# Side-chain swaps in a minibinder against a heavy metal-binding domain-containing protein

Target, a heavy metal-binding domain-containing protein from Enterobacterales (possibly one domain of it): MSKIVLSTNTIPAEFELIEIHGFTEYTQKIEISDKGLIRNITERNRNEHQEALDNFVRNAGNQGNVIFDVKISTAVGQFKNGTFLYKTYYGTVATVERKSPN

Starting minibinder, 77 residues: SVEIEEVGPNYIIFSLGKNRIEIDLRGKKKDIKNFIKDLLKILKSGDSDAEKKYRIYDLAFEVIKETDVIIFIQPLN

Predicted complex (target, then binder):
Amino acid sequence: MSKIVLSTNTIPAEFELIEIHGFTEYTQKIEISDKGLIRNITERNRNEHQEALDNFVRNAGNQGNVIFDVKISTAVGQFKNGTFLYKTYYGTVATVERKSPN
Amino acid sequence: SVEIEEVGPNYIIFSLGKNRIEIDLRGKKKDIKNFIKDLLKILKSGDSDAEKKYRIYDLAFEVIKETDVIIFIQPLN
């Protein structure tokens, strides 16, 4: 089920919170090149950001129509076989309904 | 006030009032293009910042049956 994903720690005033379903998280592992091509890194960053968000939403399951209070945590690991960026997305899954404007 | 920072094929970045807003979209290409078209119309309208904000969330809620809408909001300093 598709969702609205919000960085804010509250549901917008335009919506009513119906039910909180729980906490969710997803970690994306990203390989970083030592040489770093600036153009390729920039384009790769956007595409990997979009892929990570898609995976995060799908991993949250079919309940709810919003994930709010979303945060991103980043860690770097350097190993003999490469350097890796670990991005963890986490937030709260909920069901909200639109309020009347009046 | 509104300033459009960037429009991509499946994302848009803009300021509305004192916030920088990034909206990322996942879904069918046509639905994404329609969302961005409708969002731009809202942003360019004569509505207040508050009414634009309401209309943006209303638009997002309307399309989530088929389209993921990811909204990052950061205050401008």

In the starting model, the binder's fourth strand paired with the target's N-terminal strand around Val5. The binder's second helix covered target Ile4, Pro12, Glu14, Phe15 and Arg98, while its sheet faced a target helix carrying Arg46, His49, Gln50, Leu53 and Asp54.

All structures and binding effects here were inferred by computation, not observed. In each round, a script made one or more swaps in the incumbent, the best design up to that point.

Round 1. I64Q changed an isoleucine in the binder's second helix that lay against target Ser2, Lys3, Ile4 and Asn65. Swapped into the starting design, it greatly boosted predicted binding and was carried forward. Gln64 kept those neighbours, and the hydrogen bond to Ser2 now joined the two backbones. Binder Asp68 and Val69 gained hydrogen bonds to target Met1 and Ser2, respectively, although binder Asp24 lost its bonds to target Arg46 and Gln50. Removing a branched hydrophobic side chain may have let the target's N-terminus settle more closely.

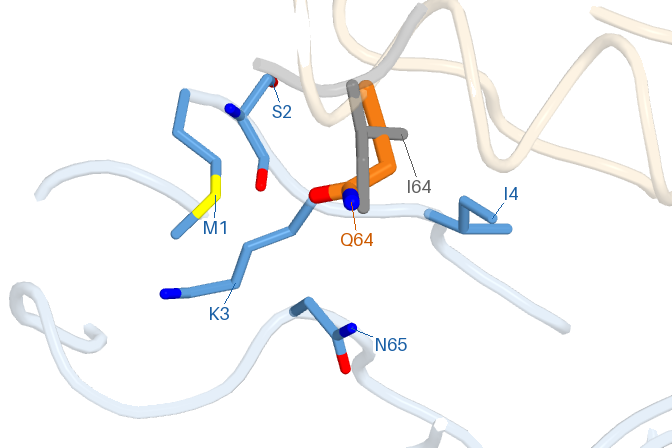
I64Q, with the old side chain in gray, the new one in orange, and target Met1, Ser2, Lys3, Ile4 and Asn65 in blue. The close-ups each come from a single predicted structure, whose polar contacts are dashed; a bond that most other predictions lack is treated as absent in the text.

Round 2. Y57L replaced a tyrosine in the binder's second helix that rested on target Pro12 and Phe15. Computed against the incumbent, the outcome was strongly negative for binding. The variant could not be placed reliably on the target. Aromatic rings fit well against proline and phenylalanine, and leucine probably could not supply the same broad, flat surface.

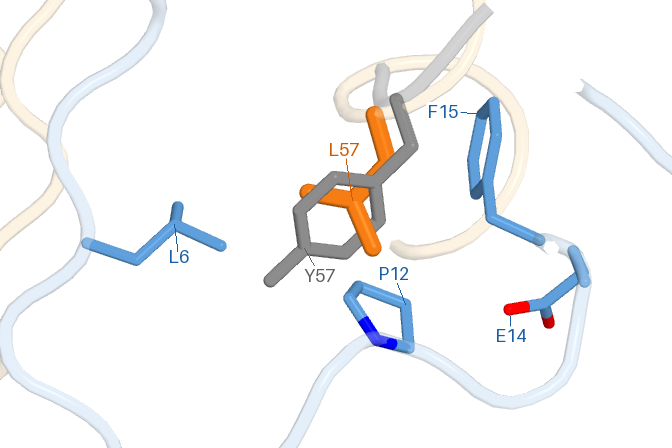
Y57L with target Leu6, Pro12, Glu14 and Phe15.

Round 3. D24S and Q64A came together. Binder Asp24, on the third strand, grazed target Gln50, while Gln64 met target Ser2, Lys3, Ile4 and Asn65. When binding was modelled, the result was approximate parity with the incumbent, which stayed. Ser24 made no lasting contact. Ala64 kept the backbone bond to Ser2 but no longer reached Ile4 or Asn65, and binder Phe61 picked up target Asn65 and Val66. The backbone bond may have mattered more than the glutamine amide, though the swaps could also have offset each other.

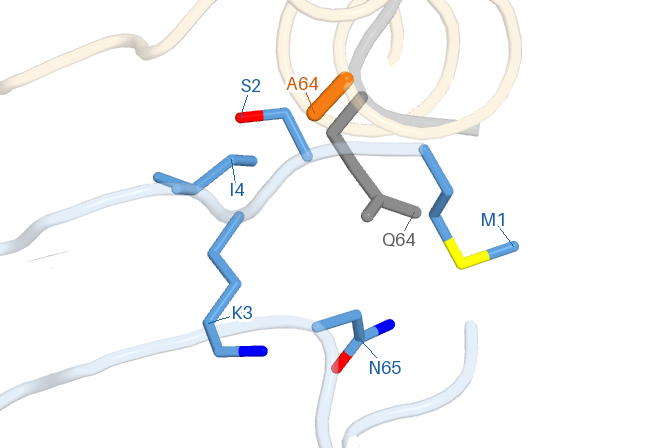
Q64A with target Ser2, Lys3, Ile4 and Asn65.

Round 4. K53Y replaced a lysine in the binder's second helix that only brushed target Glu14. The substitution sharply reduced predicted affinity, and no dependable binding arrangement emerged. So light a contact did not explain the size of the loss, although lysine can attract a glutamate without packing closely against it.

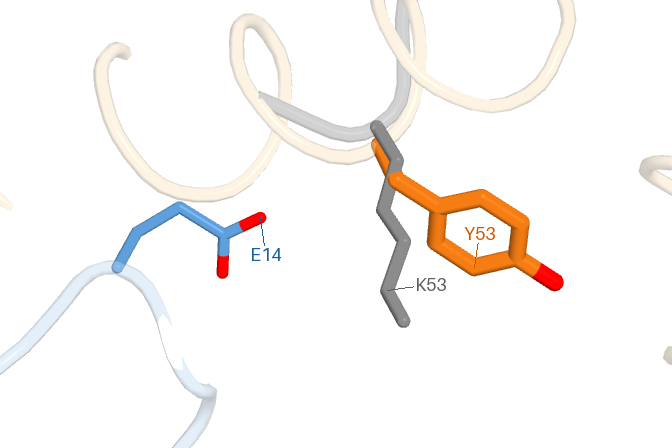
K53Y beside target Glu14.

Round 5. D58L replaced an aspartate in the binder's second helix that formed a salt bridge with target Arg98. Swapped into the incumbent, it severely impaired modelled binding. Leu58 only skimmed target Phe15 and Arg98, and the binder shifted, gaining polar contacts with the target helix but losing hydrogen bonds to target Met1 and Ser2. The charge pair probably helped hold the binder's helix in position.

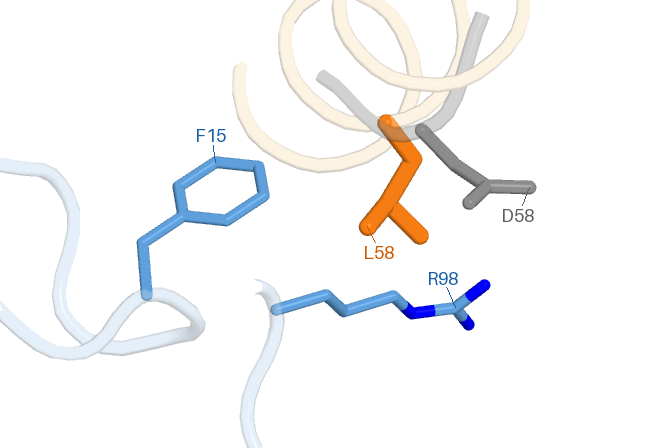
D58L with target Phe15 and Arg98.

Round 6. V7I enlarged a valine on the binder's first strand that had no consistent contact with the target. Against the incumbent, the computed outcome was negative for binding. Ile7 also stayed clear of the target, while binder Asp68 lost its hydrogen bond to the backbone of target Met1. The contacts offered no direct explanation.

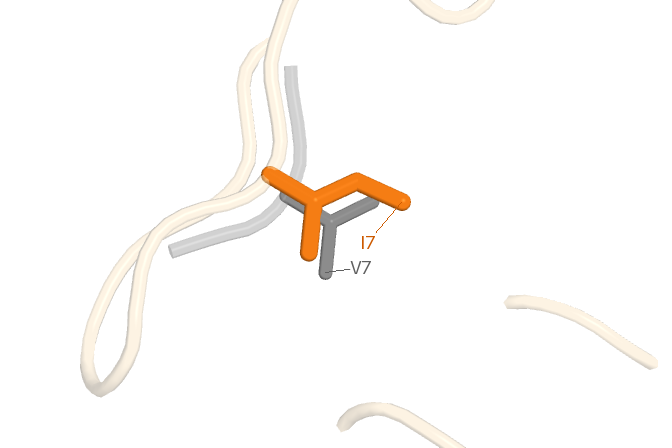
V7I, with no target residue near enough to be drawn.

Round 7. Q64E put an acid in place of the binder glutamine that lay against target Ser2, Lys3, Ile4 and Asn65. Binding was modelled for the variant, and the result was a large loss relative to the incumbent. Its position on the target was uncertain. Glutamate has nearly the shape of glutamine, so the likely cost was partly burying a negative charge.

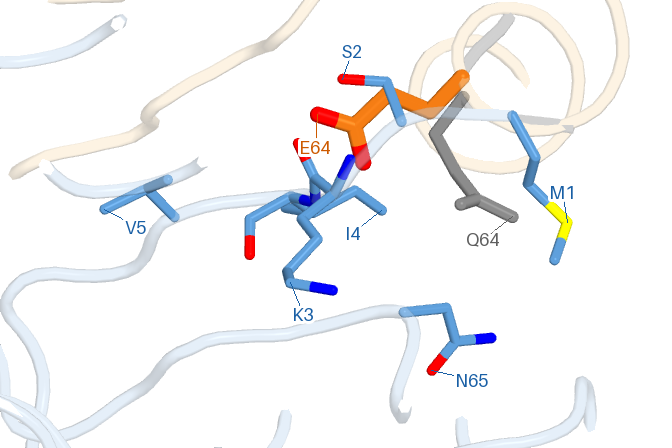
Q64E laid onto the earlier design's pose, with target Met1 through Val5 and Asn65.

Round 8. K53H and F72L were paired. Binder Lys53 lightly touched target Glu14, and Phe72, on the binder's fourth strand, sat among target Val5, Leu53, Val70 and Ile72. The substitutions greatly reduced predicted affinity and left no trustworthy model of the complex. Leucine may have underfilled the hydrophobic patch, and histidine would carry little of lysine's charge, but the two effects could not be separated.

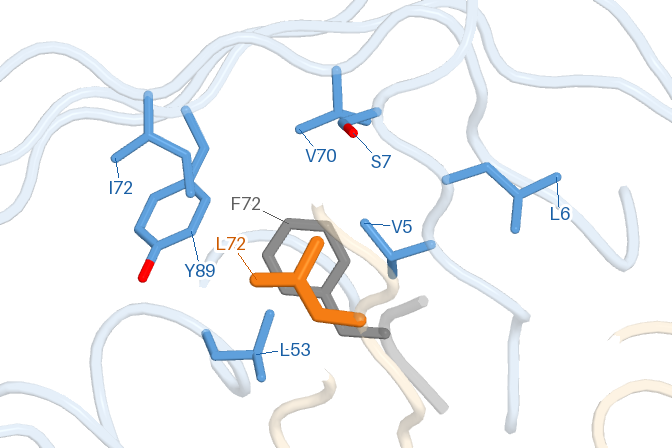
F72L with target Val5, Leu53, Val70 and Ile72.

Round 9. R26H and I70M altered the binder's third and fourth strands. Arg26 lay along target Gln50, Glu51 and Asp54, and Ile70 against target Leu53, Asp54 and Val57. Swapped into the incumbent, the pair badly impaired computed binding, with no well-defined placement. Flexible methionine may have suited the strand less well than isoleucine, or the arginine's charge may have been missed; neither swap was tested alone.

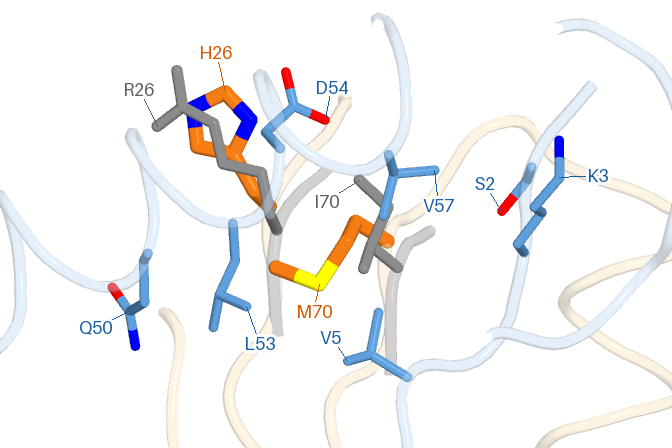
I70M and R26H with target Val5, Gln50, Leu53, Asp54 and Val57.

Round 10. E22W replaced a glutamate on the binder's third strand that just reached target Arg46. Computed against the incumbent, the outcome was strongly negative for binding. Trp22 found no stable partner. Binder Ala60 lost contact with target Ile4, and hydrogen bonds to target Met1 and Ser2 disappeared. An acid probably suited the neighbourhood of Arg46 better than a bulky ring, though this did not readily explain the distant losses.

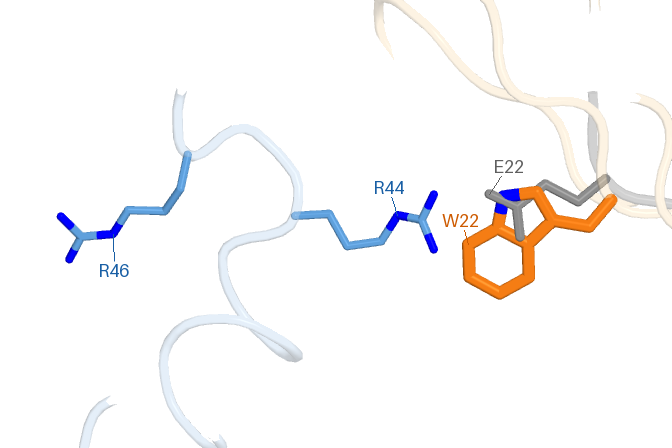
E22W with target Arg44 and Arg46.

Round 11. R26H was combined with F61I. Binder Arg26 lay along target Gln50, Glu51 and Asp54, while Phe61, in the binder's second helix, touched target Phe15 and Glu97. Modelled binding showed a gain over the incumbent, and both swaps were carried forward alongside I64Q. His26 kept Gln50 and Asp54, and Ile61 sat on target Ile4 and Phe15. Binder Lys53 and Tyr57 closed onto target Glu14, and Gln64 gained a hydrogen bond to target Asn65. The smaller isoleucine may have let the helix seat better, but the credit belonged to the pair. Histidine's acceptability here cast suspicion on I70M in round 9.

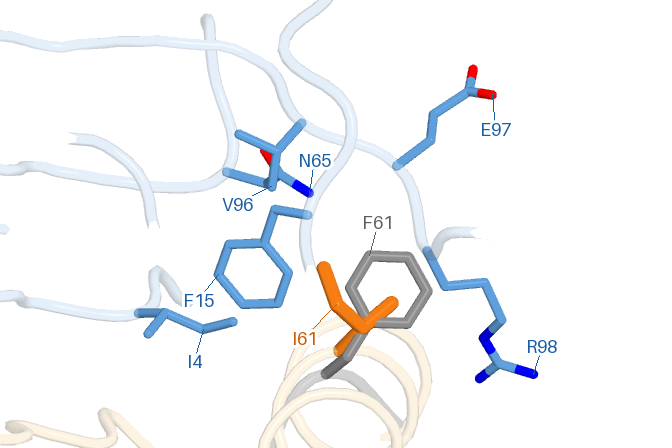
F61I with target Ile4, Phe15, Asn65, Val96, Glu97 and Arg98.

Round 12. A60W replaced an alanine in the binder's second helix that rested on target Ile4. The substitution sharply reduced predicted affinity relative to the new incumbent. Trp60 still touched Ile4, and binder Asn10 gained a hydrogen bond to target Asn45. However, binder Lys53 left target Glu14, and Gln64 lost its bond to target Asn65. The large ring probably disturbed the seating of the helix.

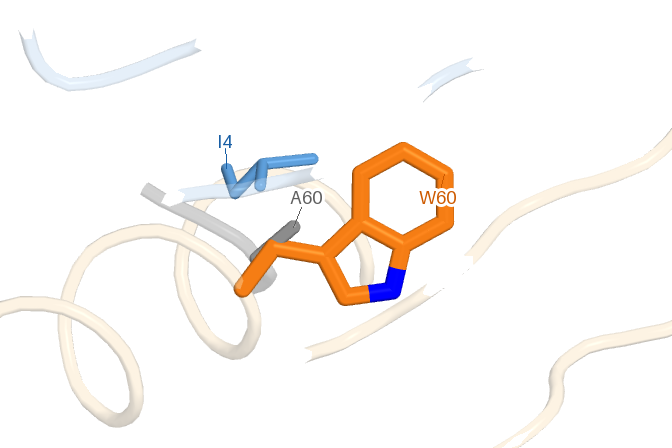
A60W beside target Ile4.

Round 13. K53Q and Q64E both changed the binder's second helix. Lys53 rested on target Glu14, and Gln64 hydrogen-bonded to target Asn65 and the backbone of Ser2. Swapped into the incumbent, they severely impaired predicted binding, leaving the complex poorly defined. Both made the binder more negative. Q64E might have sufficed, given round 7, so the effect of K53Q remained unknown.

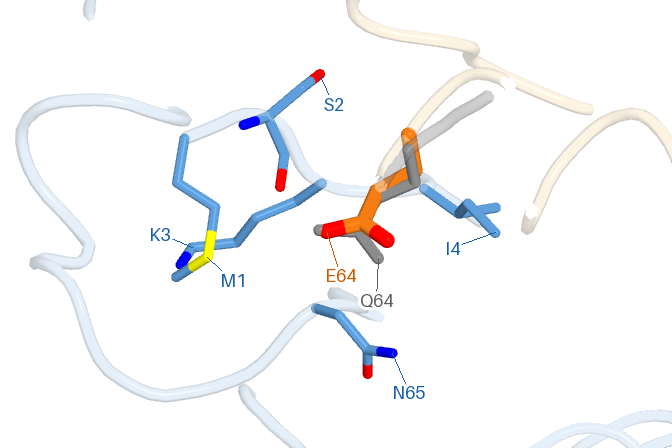
Q64E with target Met1, Ser2, Lys3, Ile4 and Asn65.

Round 14. F72K replaced the binder's fourth-strand phenylalanine, which now contacted target Val5, His49 and Leu53. The computed outcome against the incumbent was strongly negative for binding. Lys72 still reached Val5 and Leu53 but not His49. Its slender chain probably filled the site poorly while bringing a charge into largely hydrophobic surroundings.

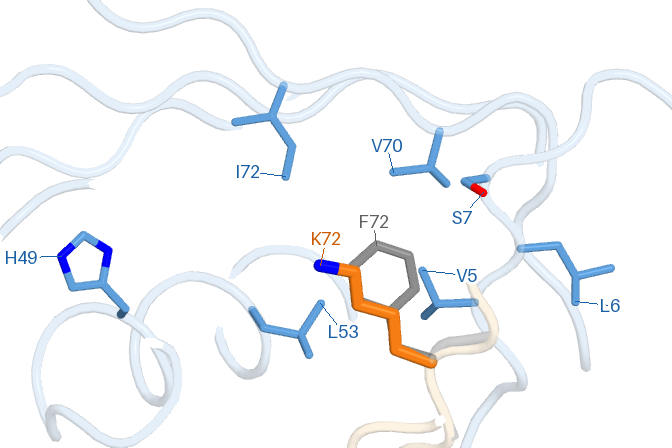
F72K with target Val5, His49, Leu53, Val70 and Ile72.

Round 15. Q64M exchanged the binder glutamine, bonded to target Ser2 and Asn65, for a nonpolar residue of similar length. When binding was modelled, the result was a large loss relative to the incumbent, without a reliable placement. Methionine could not replace the amide's hydrogen bonds. Since alanine had been tolerated alongside D24S and isoleucine had fared poorly, hydrophobic bulk was probably part of the problem too.

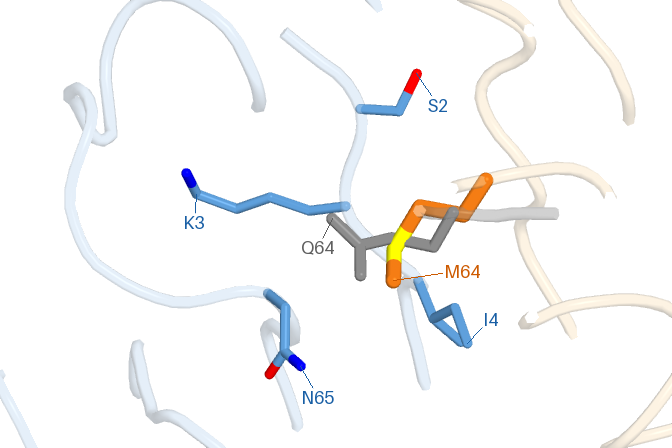
Q64M with target Ser2, Lys3, Ile4 and Asn65.

Round 16. Q64E was tried alone on the current incumbent, in which binder Gln64 bonded to target Asn65 and the Ser2 backbone. The substitution greatly reduced predicted affinity, and no convincing complex formed in the model. Unlike glutamine, glutamate cannot donate a side-chain hydrogen bond, and unlike alanine, it probably paid a high price for leaving water.

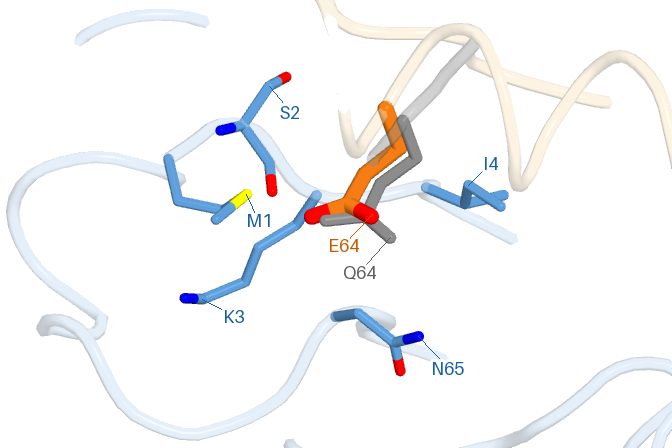
Q64E beside target Met1 through Ile4 and Asn65.

Round 17. Y11F and H26N changed the binder's second and third strands, where Tyr11 leaned on target Arg46 and His26 on target Gln50 and Asp54. Swapped into the incumbent, they badly impaired modelled binding, and the new contacts could not be established. Losing the tyrosine hydroxyl, the histidine ring or both may have loosened the fit against the target helix.

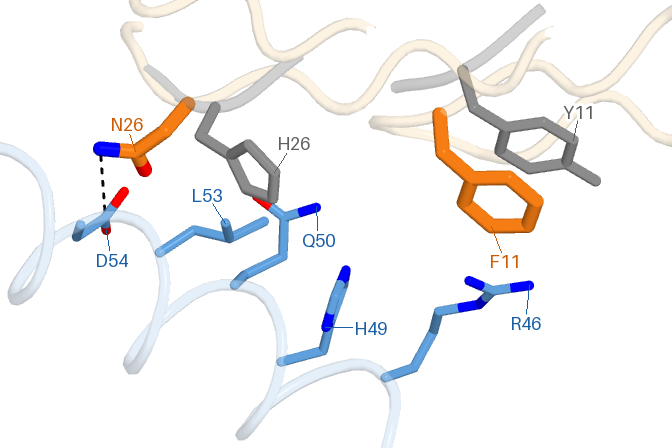
H26N and Y11F with target Arg46, His49, Gln50, Leu53 and Asp54.

Round 18. Y54L and I61D both fell in the binder's second helix. Tyr54 touched target Glu14 and Pro101 and hydrogen-bonded to the Lys99 backbone, while Ile61 covered target Ile4 and Phe15. Computed against the incumbent, the outcome was strongly negative for binding. Leu54 kept Glu14 and bonded through its backbone to target Arg98, but lost Lys99 and Pro101. Asp61 traded Ile4 for Arg98, and binder Gln64 parted from target Asn65. A charge on the hydrophobic patch and the missing tyrosine were both plausible causes.

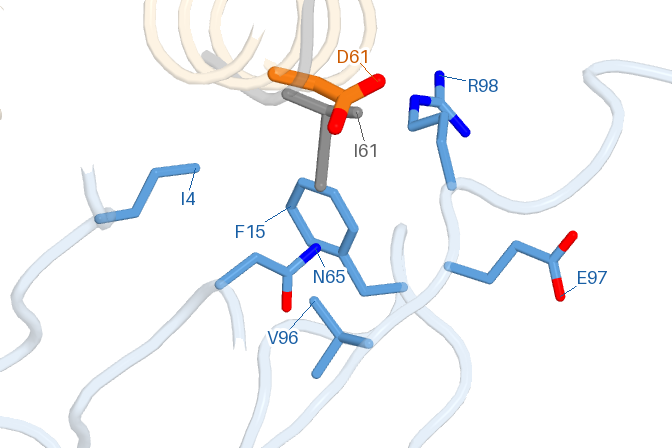
I61D with target Ile4, Phe15, Asn65 and Arg98.

Round 19. Y54I changed only the binder tyrosine that spanned target Glu14, Lys99 and Pro101. Modelled binding showed a large loss relative to the incumbent, and the variant had no clear position on the target. Like leucine, isoleucine lacks the ring and hydroxyl that probably let tyrosine reach the target's C-terminal tail.

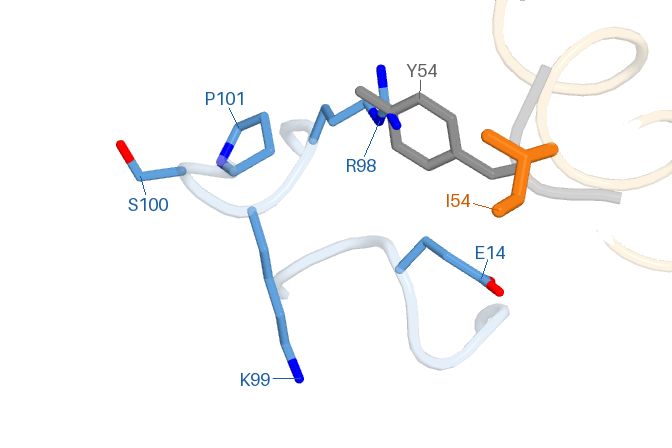
Y54I with target Glu14, Arg98, Lys99, Ser100 and Pro101.

The best design overall came from round 11 and carried R26H, F61I and I64Q. It was predicted to bind far better than the starting design, and its interface was modelled with confidence.

Final sequence: SVEIEEVGPNYIIFSLGKNRIEIDLHGKKKDIKNFIKDLLKILKSGDSDAEKKYRIYDLAIEVQKETDVIIFIQPLN

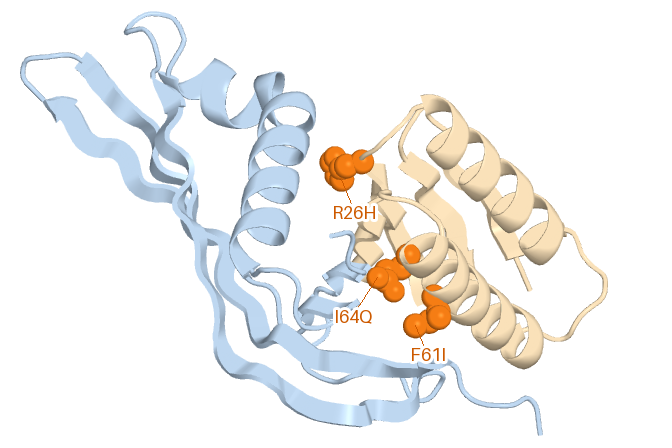
The whole final complex, with the target in pale blue, the binder in pale orange, and side chains that differ from the start as orange spheres.

The predictions favored a binder that paired a strand with the target's N-terminal strand, here through backbone bonds from binder Ile71 and Ile73 to target Val5 and Ser7. Hydrophobic side chains supported that pairing, with binder Ile70 on target Leu53 and Val57, and binder Phe72 on target Val5, His49 and Leu53. Further across the sheet, binder Tyr11 and the acids Glu22 and Asp24 met target Arg46, though Asp24 appeared replaceable in one paired swap. Binder His26 lay against target Gln50 and Asp54.

Along the binder's second helix, the predictions favored lysine at 53 near target Glu14, tyrosine at 54 reaching the target's tail, tyrosine at 57 over target Pro12 and Phe15, and an acid at 58 for target Arg98. They also favored a small residue at 60, a hydrophobic one at 61 over target Ile4 and Phe15, and a neutral amide at 64 beside target Ser2 and Asn65, where alanine also seemed tolerable. The evidence for binder positions 24, 26, 61, 70 and 11 came only from paired swaps.

The changes to avoid in the binder, as predicted, were aliphatic replacements for Tyr54 or Tyr57, large uncharged residues at 22, 53 or 58, a bulky ring at 60, a positive charge at 72, and an acid or a large hydrophobic side chain at 64.